Editing a minibinder against a small heat shock protein domain

The target was an SHSP (small heat shock protein) domain-containing protein from an unclassified Elusimicrobiota bacterium. The sequence used may be just one domain of it.

Target sequence: MRDNIYNTLDTFLEGRRPQSDTDYAAEWIPEADVAEDKDGFTVYVALPGVKREAIETEIKENILIISGRKALSPEVQKLLVRQEITTGRFYRAFKIGVQVRSSAVRASLKDGVLEVRLPKSEEAKPNKILIS

Starting binder, 67 residues: SLYEKMDRFEASLPPEGREVLQEVRRRMEAFYEEELAAAGPRGRRSVEIYMLNVFHVMQFEILEMLR

Modelled complex:
Amino acid sequence: MRDNIYNTLDTFLEGRRPQSDTDYAAEWIPEADVAEDKDGFTVYVALPGVKREAIETEIKENILIISGRKALSPEVQKLLVRQEITTGRFYRAFKIGVQVRSSAVRASLKDGVLEVRLPKSEEAKPNKILIS
Amino acid sequence: SLYEKMDRFEASLPPEGREVLQEVRRRMEAFYEEELAAAGPRGRRSVEIYMLNVFHVMQFEILEMLR
């Protein structure tokens, strides 16, 4: 258990030199919730005003990465007198606690919320034990 | 800030969790200081955002360990 924590930490901290401009270009971090049921996880990421094609999703070693860019149209930008809504590149990472079937991961964007469904692998699900 | 978030989380943990978080913090803070020194003004915010993501993952891991 503790060894798993330190291995995960090392994944983030090793190999980050020299850094790529795109890897370190993030300017904000989207808020998110994670839900779990017996069959998997659902991640809800708040991406209001972000277009589907501007969102990248990736999963590796049970880490889900959501990244991309939120941009204002040039027409809106010309007319702004006050801007409080964050724009620019974003990056958010999640550790998933059990093995996920990466080929079955699905994502959808609805009402400015990205929903990512991550089904558990069969090995991660509880087994019933029959007593005879 | 990152340090403030880690302080609040540490205060919320039982001794077993605090021990693990202290080692995680030592490693994260060493990396963070190195990256800030290397990044220059343009890179500072991205380093901060990256480290916040690392903290959120570690926070989840520690809470799962204690579960």

The site on the target combined a helical stretch near the N terminus, including Ile5, Tyr6, Leu9 and Phe12, a long loop running from Arg16 to Ile29, and a strand from Tyr91 to Lys95. The binder met it with its second and third helices.

Every structure and binding outcome described here was computed rather than measured. A script chose the edits, and each variant was compared with the parent sequence, meaning the best design up to that point. Edits always refer to the binder.

1. S46Y, in the third helix, left predicted binding essentially unchanged. Ser46 had hydrogen bonded to the backbone of the target's Tyr24 and Ala26. Tyrosine gave up those bonds and lay against Ala25, Ala26 and Glu27, while the binder's Tyr50 lost touch with the target's Arg16. The broader ring may have roughly repaid what was lost. The edit was not kept.

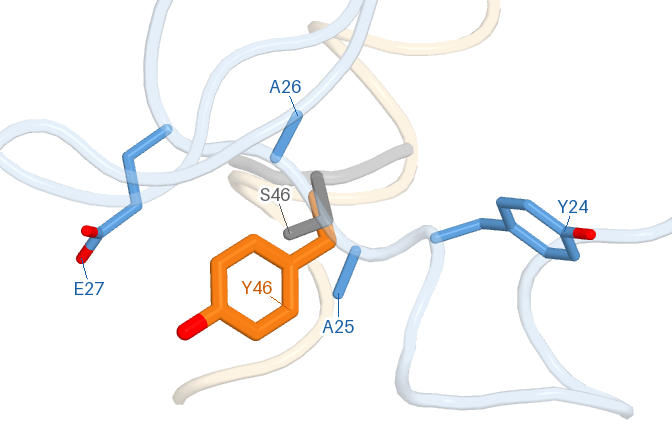
S46Y beside the target's Tyr24, Ala25, Ala26 and Glu27, with the old side chain in gray, the new one in orange and target residues in blue. These views use one predicted model apiece and draw its polar contacts as dashes; the discussion ignores those that don't recur across predictions.

2. With H56P, also in the third helix, the binder was far less likely to bind, by the model. His56 had only grazed the target's Arg92, yet the variant could not be placed reliably on the target. Proline lacks the backbone NH that a helix needs for its hydrogen bonds, so the probable cause was distortion of a helix that carried much of the interface. The parent sequence stayed.

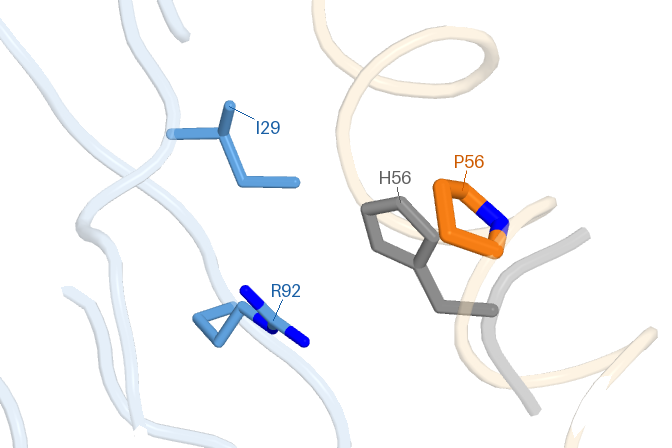
H56P, laid onto the earlier design's pose, near the target's Ile29 and Arg92.

3. R27F in the second helix and V47F in the third together reduced predicted binding. Arg27 had rested against the target's Tyr6 and Leu9 and formed a salt bridge with Asp10, whereas Val47 had no consistent contact. The variant's position on the target was uncertain. Phenylalanine cannot pair with an aspartate, which may have contributed, but so may the extra bulk at position 47. Neither edit was retained.

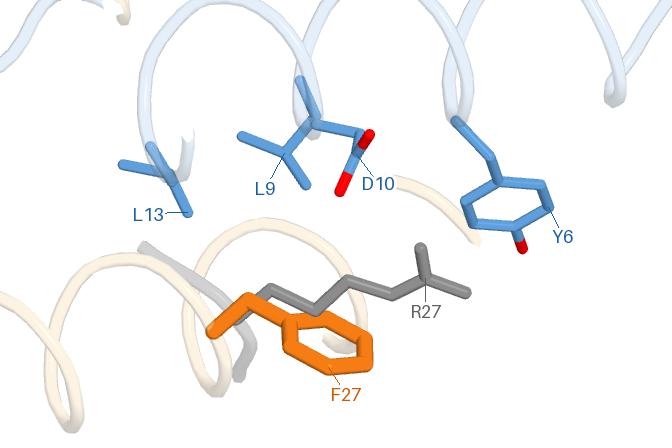
R27F with the target's Tyr6, Leu9, Asp10 and Leu13.

4. Pairing E23V in the second helix with N53Y in the third reduced predicted binding sharply. Glu23 had leaned on the target's Tyr6, and Asn53 had hydrogen bonded to the strand backbone at Tyr91 and Ala93. No dependable complex emerged. An asparagine amide can both donate and accept hydrogen bonds along a strand edge, an arrangement tyrosine cannot copy. Valine is also a poorer helix former than glutamate, so either edit could have hurt, and both were discarded.

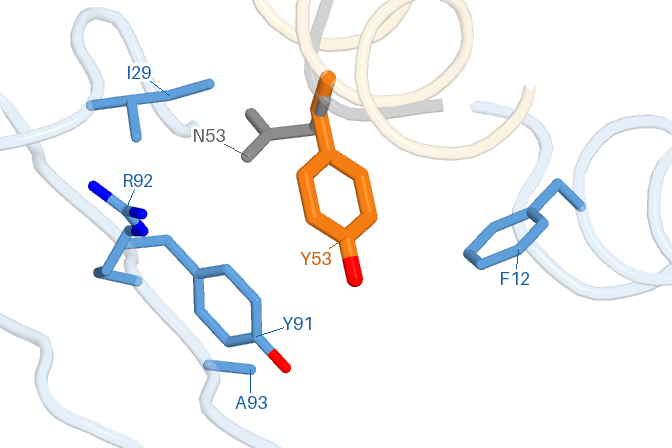
N53Y among the target's Phe12, Ile29, Tyr91, Arg92 and Ala93.

5. V57D and M58L, neighbors in the third helix, made the binder much less likely to bind in the model. Val57 had sat against the target's Phe12, Ala93, Phe94 and Lys95, and Met58 against Thr8 and Leu9. The model found no convincing arrangement for the variant. Burying an aspartate in a largely nonpolar patch is usually costly and seems the likelier problem, although the milder leucine edit was not tested separately. The pair was dropped.

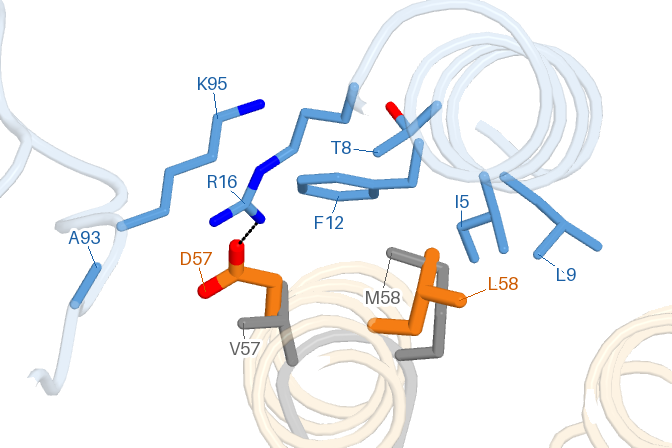
V57D and M58L with the target's Ile5, Thr8, Leu9, Phe12, Arg16, Ala93 and Lys95.

6. Predicted binding was greatly reduced by N53H alone. With histidine replacing the third-helix asparagine that had bonded to the backbone of the target's Tyr91 and Ala93, the binder had no well-defined placement. Histidine can form hydrogen bonds too, but its ring is larger and spaces its polar atoms differently. The site therefore appeared to need the size and geometry of the amide, which would also fit the tyrosine result. Asn53 stayed.

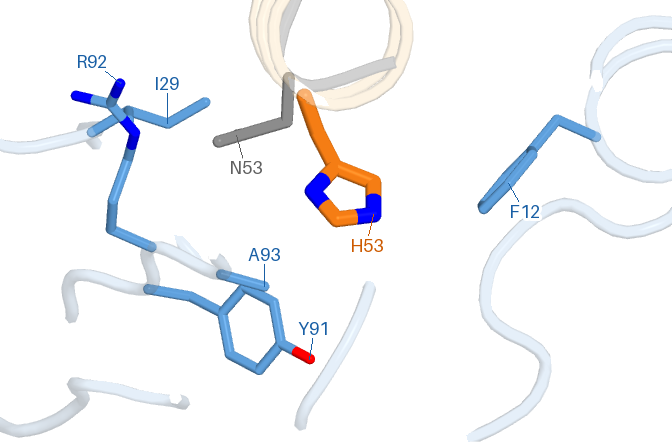
N53H among the target's Phe12, Ile29, Tyr91, Arg92 and Ala93.

7. I49V and H56R, both in the third helix, improved predicted binding. The smaller Val49 kept isoleucine's contacts with the target loop from Ala26 to Ile29. Arg56 reached the target's Ile29, but also brought its positive charge close to Arg92, and the binder's Val57 and Phe60 lost contact with Lys95. These mixed changes did not clearly explain the gain or assign it to either edit. This variant became the parent sequence.

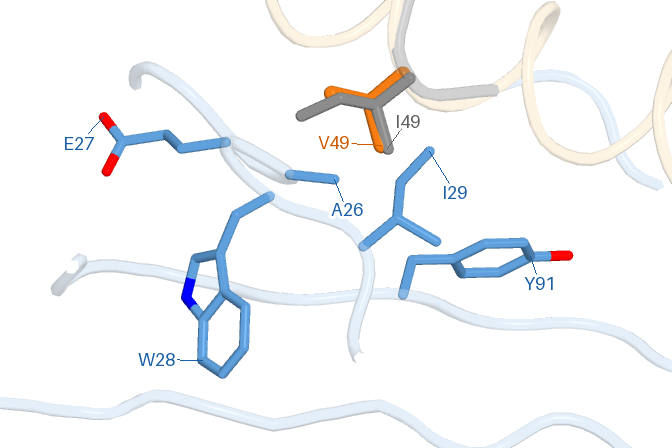
I49V against the target's Ala26, Glu27, Trp28, Ile29 and Tyr91.

8. After E48L and E64Q, in the third helix, the binder was more likely to bind, by the model. Neither position made lasting contact with the target before or after. Elsewhere, the binder's Arg56 settled against the target's Arg92, Val49 and Arg56 left Ile29, and Met28 left Leu9. The contacts offered no clear explanation, though removing negative charge might have suited a target loop containing Asp21, Asp23 and Glu27. Both edits were carried forward.

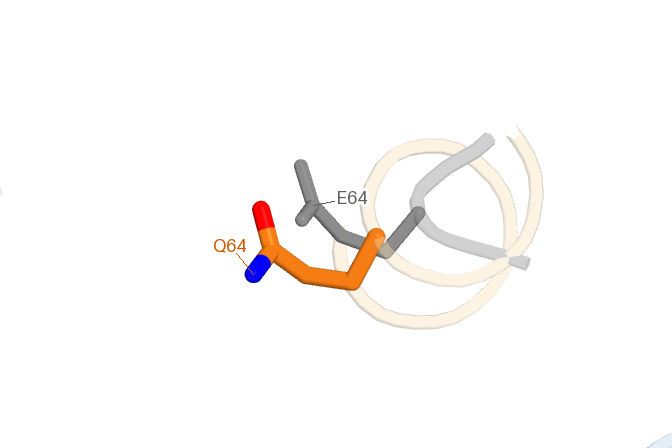
E64Q, with no target residue close enough to be drawn.

9. E35R reversed a charge in the second helix and left predicted binding about the same. Glu35 had formed a salt bridge with the target's Arg17, and the arginine lay against Tyr24 instead. Either the bridge contributed little in this parent sequence or the new contact made up for it. Glu35 was retained.

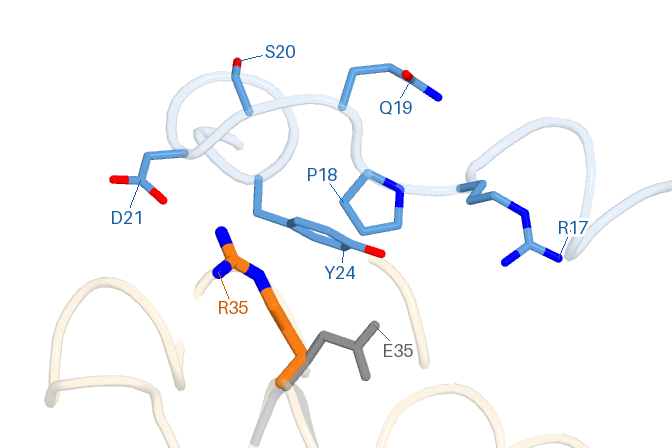
E35R beside the target's Arg17, Pro18, Gln19, Ser20, Asp21 and Tyr24.

10. The third-helix edits M58I and E61R brought a large reduction in predicted binding. Met58 had nestled against the target's Ile5 and Leu9, and Glu61 had touched Thr8. The variant could not be positioned with any certainty. Branched isoleucine may have fitted less well than flexible methionine, and arginine would have put a positive charge near the target's Lys95. Their effects could not be separated, and neither was kept.

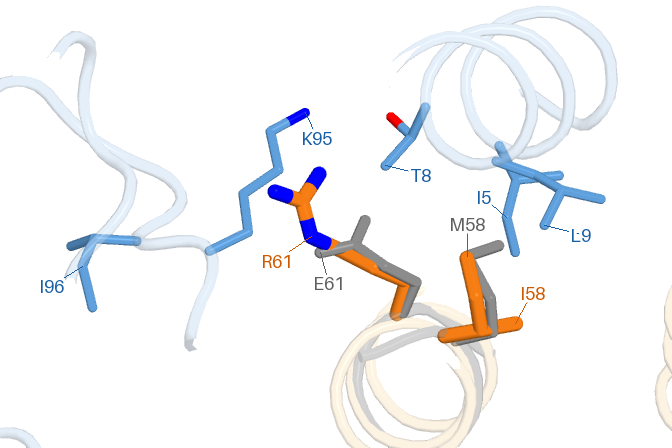
M58I and E61R, laid onto the earlier design's pose, with the target's Ile5, Thr8, Leu9, Lys95 and Ile96.

11. By the model, R27N with M28R in the second helix was far less likely to bind. Arg27 had contacted the target's Tyr6, Leu9 and Asp10, while Met28 only brushed Leu13. The resulting complex was too uncertain to interpret. Short, neutral asparagine could not supply the salt bridge to Asp10, a loss shared with the earlier phenylalanine, and Arg28 may have added an unwelcome charge beside the target's leucines. The parent sequence was unchanged.

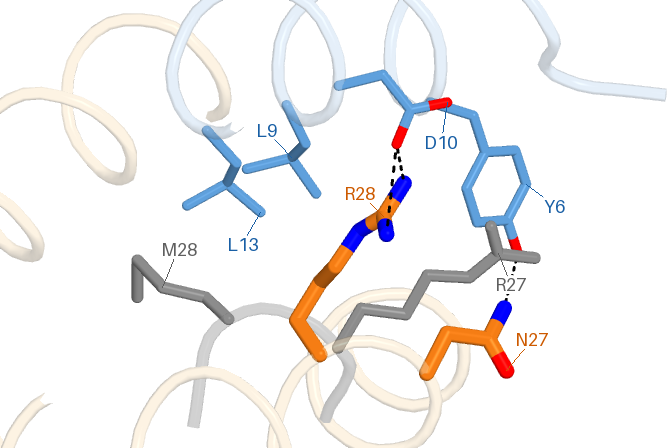
R27N and M28R with the target's Tyr6, Leu9, Asp10 and Leu13.

12. E23M in the second helix, combined with V57F in the third, reduced predicted binding. Met23 kept glutamate's contact with the target's Tyr6 and added Leu9. Where Val57 had touched Phe12, phenylalanine also reached Thr8, Ala93, Phe94 and Lys95. However, the binder's Arg45 lost its hydrogen bond to the backbone of the target's Glu27. The larger ring may have nudged the helix out of position, though neither edit was isolated. Despite the wider contact, the pair was not kept.

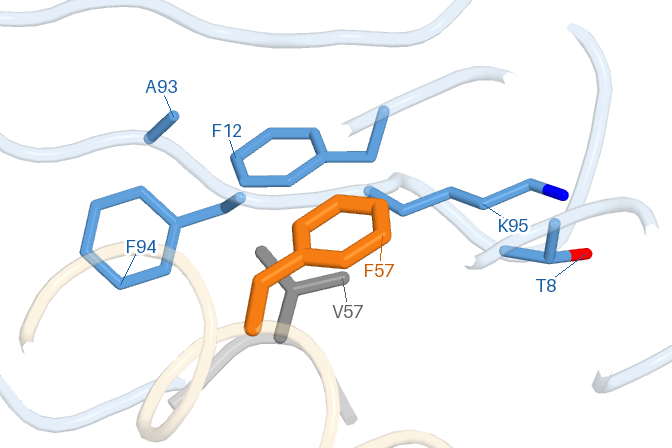
V57F against the target's Thr8, Phe12, Ala93, Phe94 and Lys95.

13. S46Y, now applied to the updated parent sequence, greatly improved predicted binding. By this stage Ser46, in the third helix, only skimmed the target's Tyr24, Ala25 and Ala26. Tyrosine spread across Gln19, Ala25, Ala26 and Glu27. The binder's Phe31 moved from the target's Arg17 to Pro18, Glu35 gained contact with Pro18 and a hydrogen bond to Gln19, and the close approach of like charges between Arg56 and the target's Arg92 disappeared. Unlike in the first variant, serine had no hydrogen bonds to surrender, and the ring seemed to help gather the loop against the binder. This became the new parent sequence.

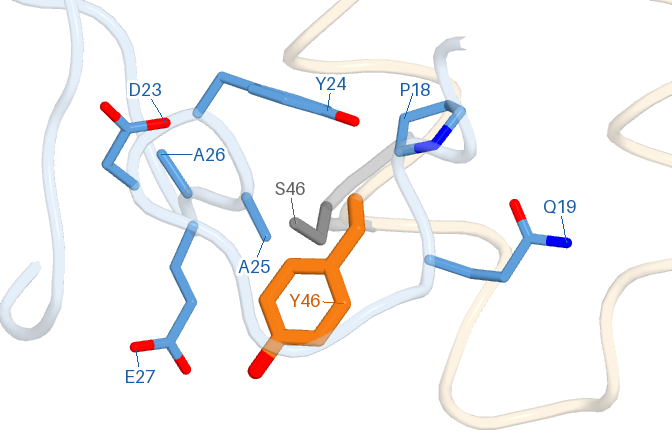
S46Y along the target's Pro18, Gln19, Asp23, Tyr24, Ala25, Ala26 and Glu27.

14. Predicted binding was reduced when R56Y and E61I were made in the third helix. Tyr56 kept arginine's contact with the target's Arg92 and added Ile29. Ile61 touched Ile5 and Lys95, but could not make glutamate's hydrogen bond to Thr8. Farther away, the binder's Met28, Phe31 and Val49 gained contacts, while Glu35 lost its hold on the target's Pro18 and Gln19, and Val47 also left Gln19. The new nonpolar contacts apparently did not offset those losses, and both edits were set aside.

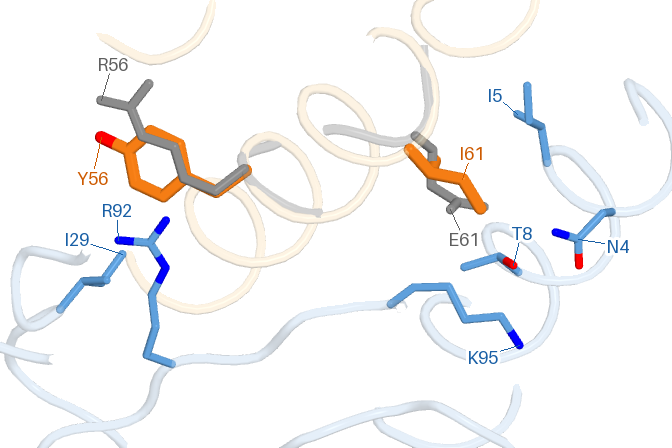
E61I and R56Y with the target's Asn4, Ile5, Thr8, Ile29, Arg92 and Lys95.

15. F31M and E35Q, a turn apart in the second helix, left the binder much less likely to bind, according to the model. Phe31 had lain against the target's Leu13 and Pro18, and Glu35 had engaged Arg17, Pro18 and Gln19. The variant lacked a trustworthy placement. Since E35R had been tolerated, losing the aromatic ring is a plausible cause, but that test came before Glu35 gained its extra loop contacts. Neither edit was adopted.

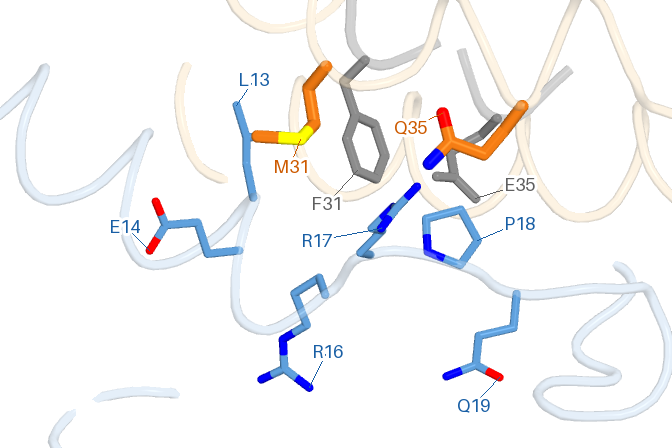
E35Q and F31M near the target's Leu13, Glu14, Arg16, Arg17, Pro18 and Gln19.

16. V54M and V57W enlarged two third-helix side chains and strongly reduced predicted binding. Both valines had touched the target's Phe12, with Val54 also meeting Leu13 and Val57 meeting Ala93. The model could not settle on a complex. Crowding around Phe12 is a reasonable inference, in keeping with the earlier variant containing Phe57. Both valines stayed.

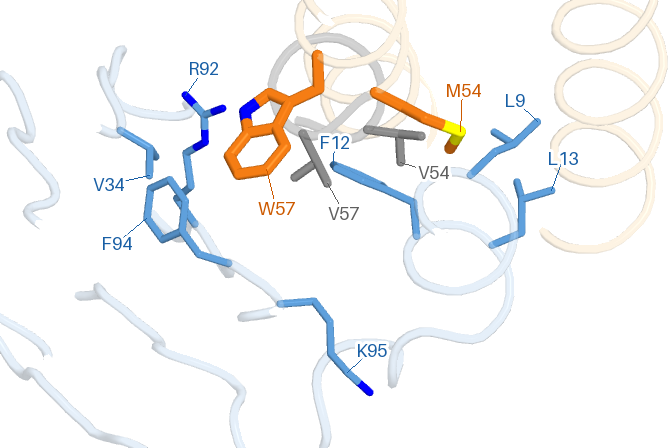
V57W and V54M with the target's Leu9, Phe12, Leu13, Val34, Arg92, Phe94 and Lys95.

The best design was variant 13, which carried S46Y, E48L, I49V, H56R and E64Q. Its predicted binding was greatly improved over the start, and its interface was modelled with confidence.

Final binder: SLYEKMDRFEASLPPEGREVLQEVRRRMEAFYEEELAAAGPRGRRYVLVYMLNVFRVMQFEILQMLR

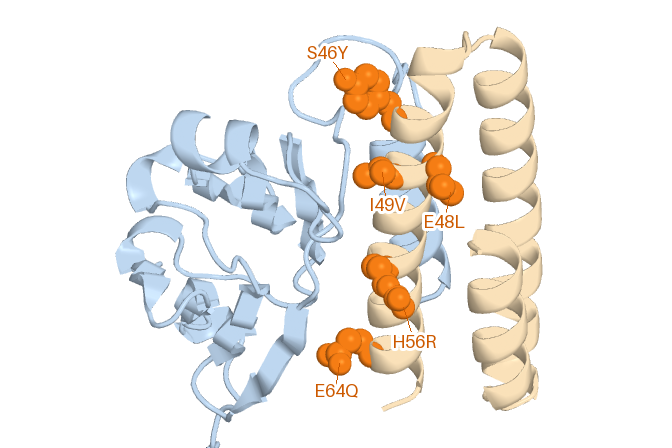
The whole final complex, with the target in pale blue, the binder in pale orange and side chains that differ from the start as orange spheres.

For this target, the predictions favored an unbroken third helix with asparagine at position 53, bonded to the backbone of the target's Tyr91 and Ala93. Around it, they favored compact valines at 54 and 57 against the target's Phe12, and Met58 against Ile5 and Leu9. Arg27 facing the target's Asp10 and Glu61 facing Thr8 and Lys95 supplied polar partners. Apart from Asn53, these preferences came from paired edits and are less certain.

Along the target's loop, the favored design used aromatic side chains at 31, 46 and 50, with Glu35 reaching Arg17 and Gln19. Tyr46 helped only after the edits at 48, 49, 56 and 64 were in place, and Tyr50 was never varied. The predictions argued against proline at 56, rings at 53 and, more tentatively, charge or extra bulk at 57 and trading polar contacts for larger nonpolar ones.